# Questions for a nanobody against a DUF3606 domain-containing protein

The target is a DUF3606 domain-containing protein from unclassified Shinella.

Target sequence: MRQRAGSTMGHARLIYSVDEFADRYSLPLDEAADYHRRFGPDRDELDAFMATKAEADANRARLRRWKN

Starting nanobody sequence, numbered sequentially along the chain: QVQLVESGGGVVQPGRSLRLSCAASGSGFILIQMGWYRQAPGKQRELVASINVLTGRTNYADSVKGRFTISRDNSKNTMYLQMNSLKPEDTAVYYCYADALILSPTPPPTLEEYWGQGTQVTVSS

Predicted structure:
Amino acid sequence: MRQRAGSTMGHARLIYSVDEFADRYSLPLDEAADYHRRFGPDRDELDAFMATKAEADANRARLRRWKN
Amino acid sequence: QVQLVESGGGVVQPGRSLRLSCAASGSGFILIQMGWYRQAPGKQRELVASINVLTGRTNYADSVKGRFTISRDNSKNTMYLQMNSLKPEDTAVYYCYADALILSPTPPPTLEEYWGQGTQVTVSS
């Protein structure tokens, strides 16, 4: 079980709630909650993850830049 | 498959420093997030520090802020935890972890978490 440490921000942050994130990407709520816990609540991080996942899914055989 | 190998643990006196390393190896994956957890005897495993590989954002446990620094090198597959001003309360096994998207022709890419075997850090006078 992993937990995120708190952080201090000096600026307003754009975030998703779990529900907003699930709606945005048409995700089952449990899947959205898992990603939100791991990578959220910041929108930029959740969006970056979803974009990476979508690209990998769409072009698995052509993902010539994945070398990790 | 992703393999994580920690190094850099040891026994040190209070006030001293250690630097932990975690090297990720393997093929067919994209790293999403990496970090360090620790577990002291009789306590629950707790997050120490993390870094989002996609954005560069870092997070720290309150108990280590200002003393520990997580970073990645230019290769992007090795991360470090610089631990300064060590206290006896920092004594624990430190585990490297990673969230990785595993690439496979079938099924769709899956998000998996990986853990190292752990490295002991002991701070005692």
């Amino acid at each position: 079980m992993r937990q995120r440490a708190g952080s201090t921000m000096g600026h307003a942050r754009l975030i998703y709630s779990v529900d907003e994130f699930a709606d945005r990407y048409s995700l089952p709520l449990d899947e959205a909650a898992d990603y939100h816990r791991r990578f959220g609540p910041d929108r930029d991080e959740l969006d970056a993850f979803m974009a990476t996942k979508a690209e990998a899914d769409a072009n698995r055989a052509r993902l010539r830049r994945w070398k990790n | 498959q992703v393999q994580l190998v920690e190094s850099g643990g040891g026994v040190v006196q209070p006030g001293r420093s250690l630097r932990l390393s975690c090297a990720a190896s393997g093929s067919g994956f994209i790293l999403i997030q990496m970090g360090w957890y620790r577990q002291a005897p009789g306590k629950q495993r707790e997050l120490v520090a993390s870094i989002n590989v996609l954005t560069g954002r870092t997070n720290y446990a309150d108990s280590v802020k200002g003393r520990f620094t997580i970073s990645r090198d230019n290769s992007k597959n090795t991360m470090y935890l610089q631990m300064n001003s060590l206290k006896p309360e920092d004594t624990a096994v430190y585990y490297c972890y990673a969230d990785a998207l595993i690439l496979s022709p079938t099924p769709p890419p899956t998000l998996e978490e990986y853990w190292g075997q752990g490295t002991q850090v002991t701070v005692s006078s």

Structures and outcomes alike are computed: each verdict condenses how a structure prediction model sees the interface, and none is a laboratory result.

## p.Ile32Leu, p.Leu101Ser and p.Pro107Gln

Q: The first candidate carries one change in CDR1 (p.Ile32Leu) and two in CDR3 (p.Leu101Ser, p.Pro107Gln). How does it compare with the parent sequence?

A: It is predicted to bind much more weakly, so the parent sequence stays. There, the binder's Ile32 lies against target Phe39 and Phe49, Leu101 against target Thr52 and Lys53, and Pro107 only grazes target Arg60. The model cannot place the three replacements reliably. Swapping greasy Leu101 for small, polar Ser may contribute, but the changes came together and cannot be separated.

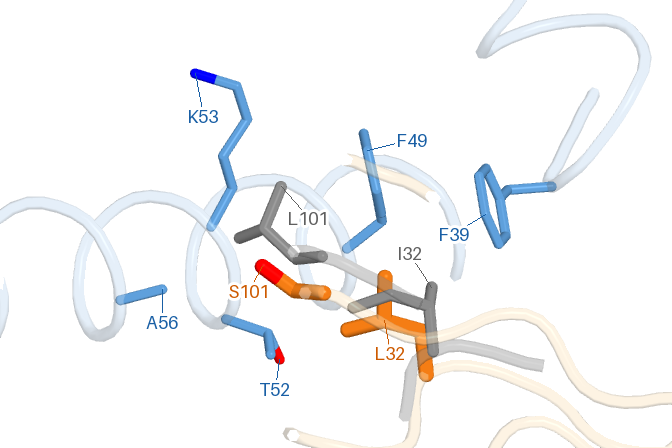
Binder changes p.Ile32Leu and p.Leu101Ser near target Phe39, Phe49, Thr52, Lys53 and Ala56; old side chains are gray, new ones orange and target residues blue. The close-ups each come from a single predicted structure, whose polar contacts are dashed; only those that persist from model to model count as bonds in the text.

## p.Asp99Glu and p.Leu103Asn

Q: Both changes fall in CDR3. One lengthens an acidic side chain, and the other turns a greasy one polar. What does the model make of them?

A: This candidate is a poorer predicted binder, and neither change is kept. Asp99 forms salt bridges with target Arg2 and Arg38 and touches target Phe39; Glu99 keeps Arg38 and Phe39 but loses Arg2. Leu103 leaves target Ala56, and Asn103 hydrogen-bonds target Asn59 instead. The lost salt bridge may matter, though the pair hides each change's share.

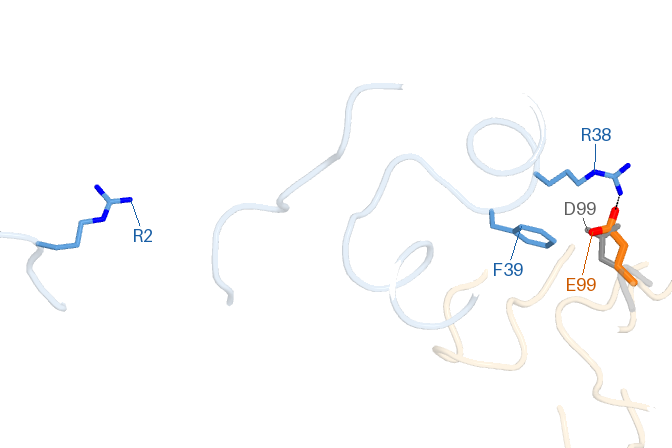
Binder change p.Asp99Glu beside target Arg2, Arg38 and Phe39.

## p.Pro105Asp and p.Pro109Ser

Q: Two CDR3 prolines are replaced, one by an acid and one by a small polar residue. Is predicted affinity higher or lower?

A: Predicted affinity is higher, and both changes join the parent sequence. Pro105 offers only a backbone hydrogen bond to target Arg60. Asp105 forms a salt bridge with Arg60 and a backbone hydrogen bond to target Arg64. Pro109 rests on target Ala56, Asp57 and Arg60, whereas Ser109 hydrogen-bonds Asp57 through its side chain and reaches Lys53 and Asp57 through its backbone. A likely reason is that an acid suits this basic patch, but the two contributions are not isolated.

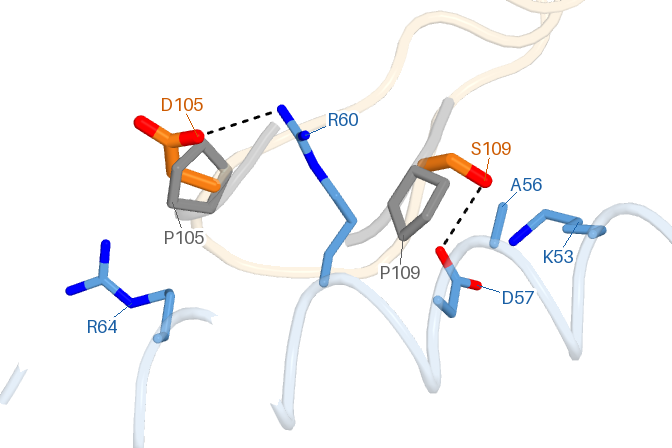
Binder changes p.Pro109Ser and p.Pro105Asp near target Lys53, Ala56, Asp57, Arg60 and Arg64.

## p.Ser109His

Q: Position 109 in CDR3 now holds Ser. What if it becomes the larger, aromatic His?

A: The change is predicted to destabilize the complex severely, so Ser109 remains. His109 still hydrogen-bonds target Asp57, and it adds contacts with Ala56 and Arg60 and a side-chain hydrogen bond to the backbone of Ala56. It gives up the backbone hydrogen bonds to Lys53 and Asp57, while the binder's Leu101 loses target Thr52. His may be too bulky here, but these contacts do not account for so large a drop.

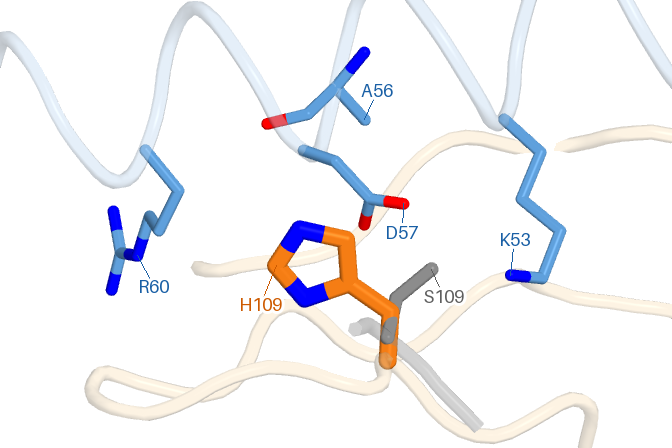
Binder change p.Ser109His near target Lys53, Ala56, Asp57 and Arg60.

## p.Arg57Met and p.Asp99Ile

Q: A basic residue in CDR2 and an acidic one in CDR3 both become greasy. Does the complex gain or lose?

A: It is predicted to bind more weakly, and the parent sequence is unchanged. Arg57 has salt bridges with target Asp42, Asp44 and Glu45; Met57 merely touches Asp42 and Glu45. Asp99 has a salt bridge with target Arg38, while Ile99 can only lie against Arg38 and Phe39. The probable cost is lost charge pairing, at one site or both.

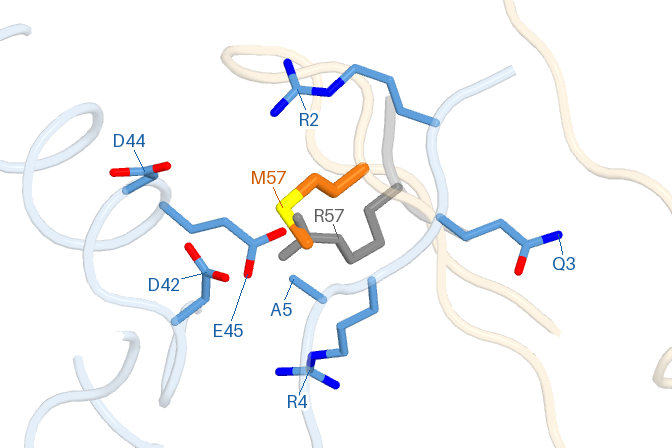
Binder change p.Arg57Met near target Arg2, Gln3, Arg4, Ala5, Asp42, Asp44 and Glu45.

## p.Leu101Asn

Q: Leu101 in CDR3 is changed alone, to a polar residue of similar size. How does the candidate fare?

A: Predicted affinity is far lower, and Leu101 stays. In the parent sequence it nestles against target Phe49, Thr52 and Lys53. For Asn101 the model offers no trustworthy position, so the new contacts cannot be read. Polar Asn is presumably a poor partner for aromatic Phe49.

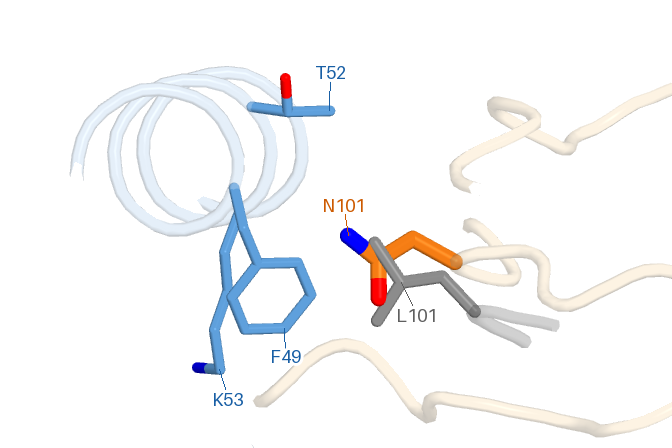
Binder change p.Leu101Asn near target Phe49, Thr52 and Lys53.

## p.Leu101Arg

Q: The same CDR3 position now receives a long, positively charged side chain. Is length enough?

A: This is a poorer predicted binder, and the change is dropped. Arg101 keeps contact with target Lys53 but loses Phe49 and Thr52, and Ser109 loses its backbone hydrogen bond to Lys53. Elsewhere, the binder's Leu54 gains Thr52 and Leu103 gains Ala56, without rescuing the prediction. Placing a positive charge beside Lys53 is a plausible handicap.

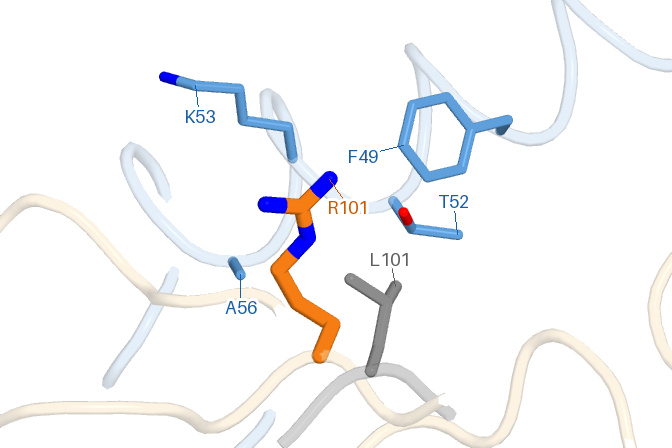
Binder change p.Leu101Arg near target Phe49, Thr52, Lys53 and Ala56.

## p.Pro107Gly

Q: Near the tip of CDR3, Pro107 gives way to Gly, which has no side chain to speak of. What follows?

A: The change is predicted to stabilize the complex, and Gly107 enters the parent sequence. Pro107 lies against target Asp57, Arg60 and Ala61; Gly107 has only marginal contact with Arg64. Meanwhile, Ser109 gains a side-chain hydrogen bond to target Lys53. Gly's small size may let the loop settle differently, but the contacts at 107 itself do not explain the gain.

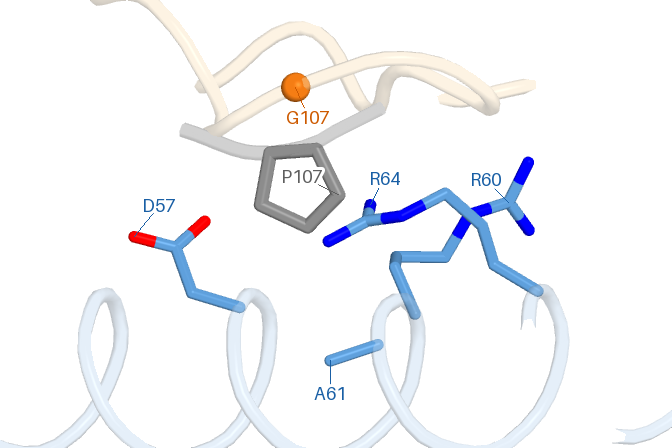
Binder change p.Pro107Gly near target Asp57, Arg60, Ala61 and Arg64.

## p.Ile32Ala and p.Glu113Ser

Q: CDR1 loses bulk at position 32, and CDR3 loses a negative charge at 113. Which way does the prediction move?

A: Hardly at all: predicted affinity is about the same, and the parent sequence is retained. Ala32 still meets target Phe39 and Phe49. Glu113's salt bridge with target Arg38 becomes a hydrogen bond from Ser113. The binder's Asn52 gains a hydrogen bond to target Glu45, while Asp99 loses Phe39. Gains and losses may offset one another.

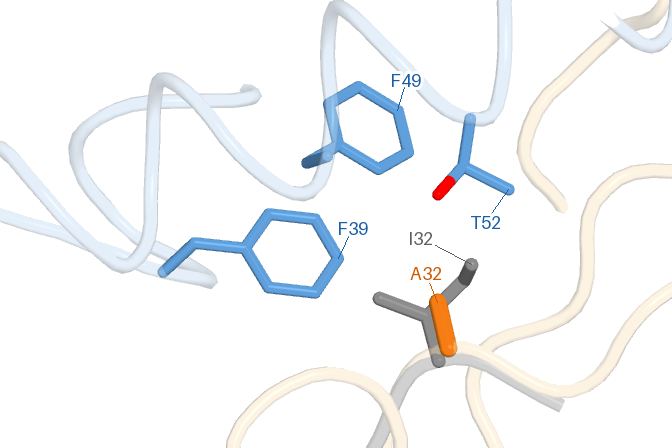
Binder change p.Ile32Ala near target Phe39, Phe49 and Thr52.

## p.Gln33Leu, p.Asn52Arg and p.Glu113Ser

Q: p.Glu113Ser returns in CDR3, now with a greasy residue in CDR1 and a basic one in CDR2. Is this combination any different?

A: It is predicted to bind better, and all three changes are carried forward. Leu33 keeps target Phe39 but gives up Gln33's side-chain hydrogen bond to the backbone of Arg38. Arg52 retains Glu45, adds Phe39 and hydrogen-bonds that residue's backbone. Ser113 again swaps a salt bridge with Arg38 for a hydrogen bond, and the binder's Arg57 gains a salt bridge with Asp44. Extra positive charge near the target's acids is a likely help, though no single change can claim the gain.

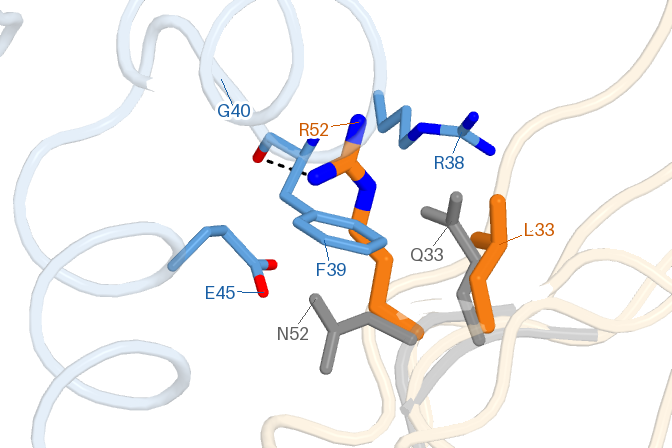
Binder changes p.Asn52Arg and p.Gln33Leu near target Arg38, Phe39, Gly40 and Glu45.

## p.Leu33Arg

Q: Leu33 in CDR1 is exchanged for Arg. Can a charged side chain do the same job?

A: The candidate is predicted to bind worse, so Leu33 stays. Both residues touch target Phe39, so the contact list alone does not separate them. One inference is that a greasy side chain suits the aromatic ring better than a charged one.

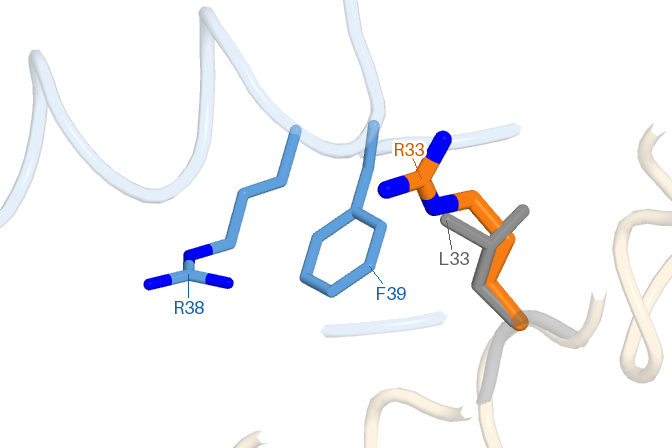
Binder change p.Leu33Arg near target Arg38 and Phe39.

## p.Arg57Trp

Q: Arg57 in CDR2 is tested alone, replaced by a large aromatic residue. What becomes of the complex?

A: It is predicted to be destabilized, and Arg57 is kept. The salt bridges with target Asp42, Asp44 and Glu45 vanish, and Trp57 lies against target Gln3 and Arg4 instead. Uncharged Trp cannot pair with the acids, which probably explains the loss.

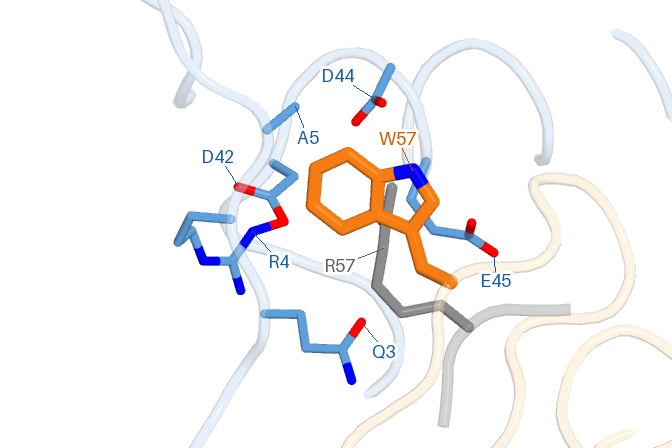
Binder change p.Arg57Trp near target Gln3, Arg4, Ala5, Asp42, Asp44 and Glu45.

## p.Leu111Asn and p.Ser113Arg

Q: Two positions late in CDR3 change together, one becoming polar and the other positively charged. Does the model care?

A: Very little: the predicted affinity is roughly equal, and the parent sequence stands. Leu111 touches target Tyr35, Arg38, Phe39 and Phe49, while Asn111 keeps only the two Phe residues. Ser113's hydrogen bond to Arg38 gives way to two like charges close together. Leu33 also loses Phe39, but Arg52 gains a hydrogen bond to the backbone of target Gly40, perhaps a partial compensation.

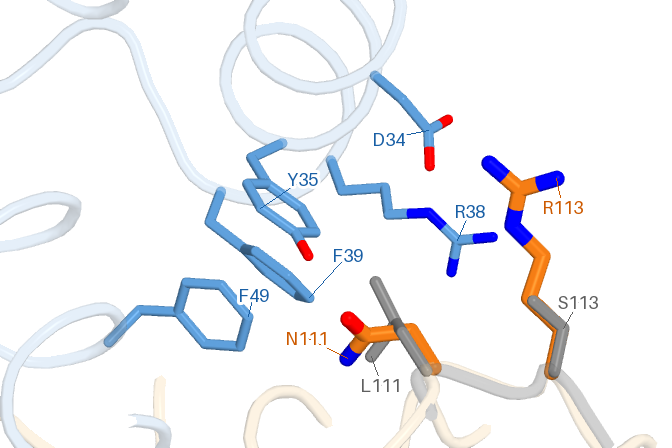
Binder changes p.Leu111Asn and p.Ser113Arg near target Asp34, Tyr35, Arg38, Phe39 and Phe49.

## p.Asp99Trp, p.Ser104Glu and p.Ser109Asp

Q: Three CDR3 changes arrive at once: an acid becomes aromatic, and two Ser residues become acids. How does the loop cope?

A: This is a far poorer predicted binder, and nothing is kept. In the parent sequence, Asp99 pairs with target Arg38 and touches Phe39, Ser109 hydrogen-bonds Lys53 and Asp57, and Ser104 sits at the fringe of Arg60 and Arg64. None of the replacements gets a dependable placement. Asp109 would put a negative charge near Asp57, a possible penalty among three entangled changes.

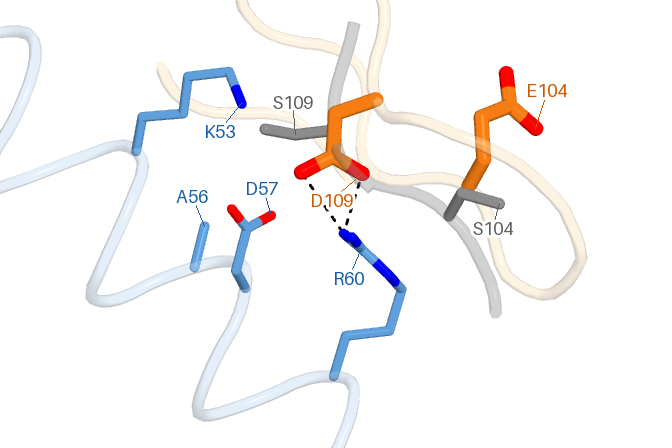
Binder changes p.Ser109Asp and p.Ser104Glu near target Lys53, Ala56, Asp57 and Arg60.

## p.Ile32Gln, p.Ser104Glu and p.Gly107Glu

Q: CDR1 gains a polar residue while CDR3 gains two acids facing a basic stretch of the target. Does the added charge pay?

A: Predicted affinity is lower, and the parent sequence remains. Gln32 still touches target Phe39 and Phe49, and Glu104 makes a backbone hydrogen bond to Arg60. Glu107, however, finds no stable partner, losing Gly107's backbone hydrogen bond to Arg64. Arg52 gains a salt bridge with Glu45 but loses its bond to the Phe39 backbone; Leu33 loses Phe39 and Leu54 loses Phe49. The weakened greasy contacts may outweigh the gains.

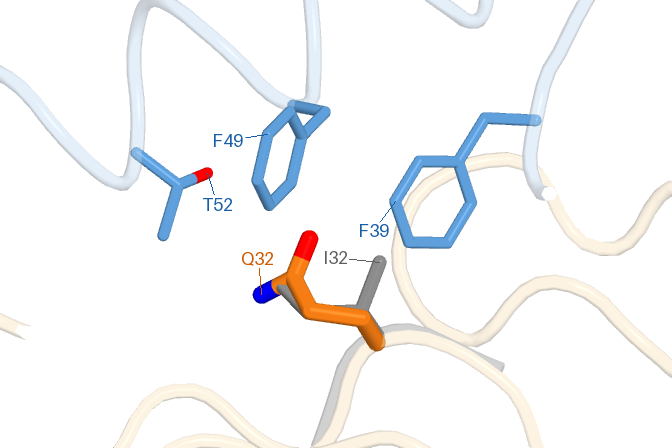
Binder change p.Ile32Gln near target Phe39, Phe49 and Thr52.

## p.Gly107Asp

Q: Gly107 in CDR3 is now changed alone, to a shorter acid. Is there a difference?

A: Essentially none is predicted, so Gly107 stays. The backbone hydrogen bond moves from target Arg64 to Arg60, and Arg52 gains a salt bridge with Glu45. Asp107 forms no salt bridge of its own, which may be why its charge brings no clear benefit.

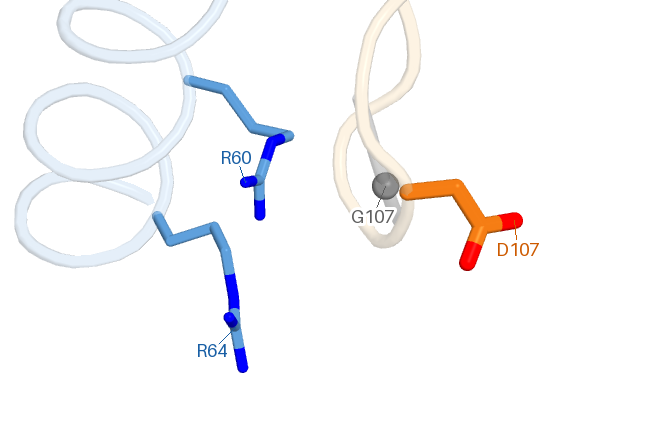
Binder change p.Gly107Asp near target Arg60 and Arg64.

## The overall best

The best design is the parent sequence that took up p.Pro105Asp, p.Pro109Ser, p.Pro107Gly, p.Gln33Leu, p.Asn52Arg and p.Glu113Ser. It is predicted to bind far better than the start.

Final nanobody sequence: QVQLVESGGGVVQPGRSLRLSCAASGSGFILILMGWYRQAPGKQRELVASIRVLTGRTNYADSVKGRFTISRDNSKNTMYLQMNSLKPEDTAVYYCYADALILSDTGPSTLESYWGQGTQVTVSS

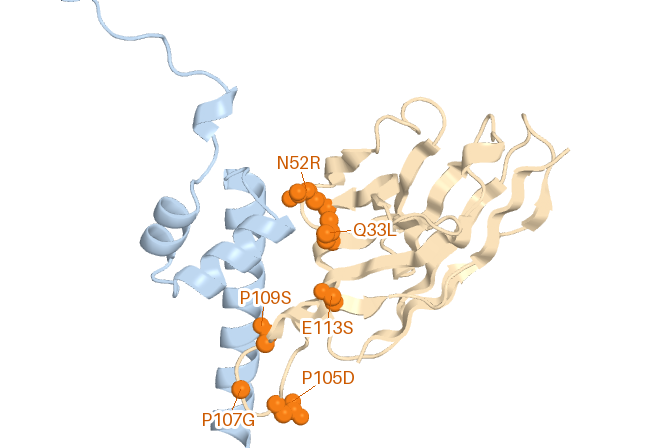
The whole final complex, with the target pale blue, the binder pale orange and side chains that differ from the start shown as orange spheres.

## What this target wants from a binder

The predictions favor a greasy Leu at binder position 101, against target Phe49 and Lys53; Asn and Arg each do worse there alone. Leu also beats Arg at 33, beside Phe39. Position 32 looks more forgiving, since Ala is tolerated alongside another change.

Charge should be matched. Arg57 suits the target's Asp42, Asp44 and Glu45, and neither Met, tested in a pair, nor Trp, tested alone, replaces it well. Arg52 probably helps nearby. Asp99 facing Arg38 and Asp105 facing Arg60 look favorable, though both were tested only in combinations.

At 109, small Ser is favored over His, and Asp appears only in a failed trio. At 107, Gly is preferred to Pro, and Asp adds nothing clear. Positions 111 and 113 seem tolerant, but only paired changes tested them. Above all, the predictions advise against polar or charged replacements at 101, and against giving up the positive charge at 57.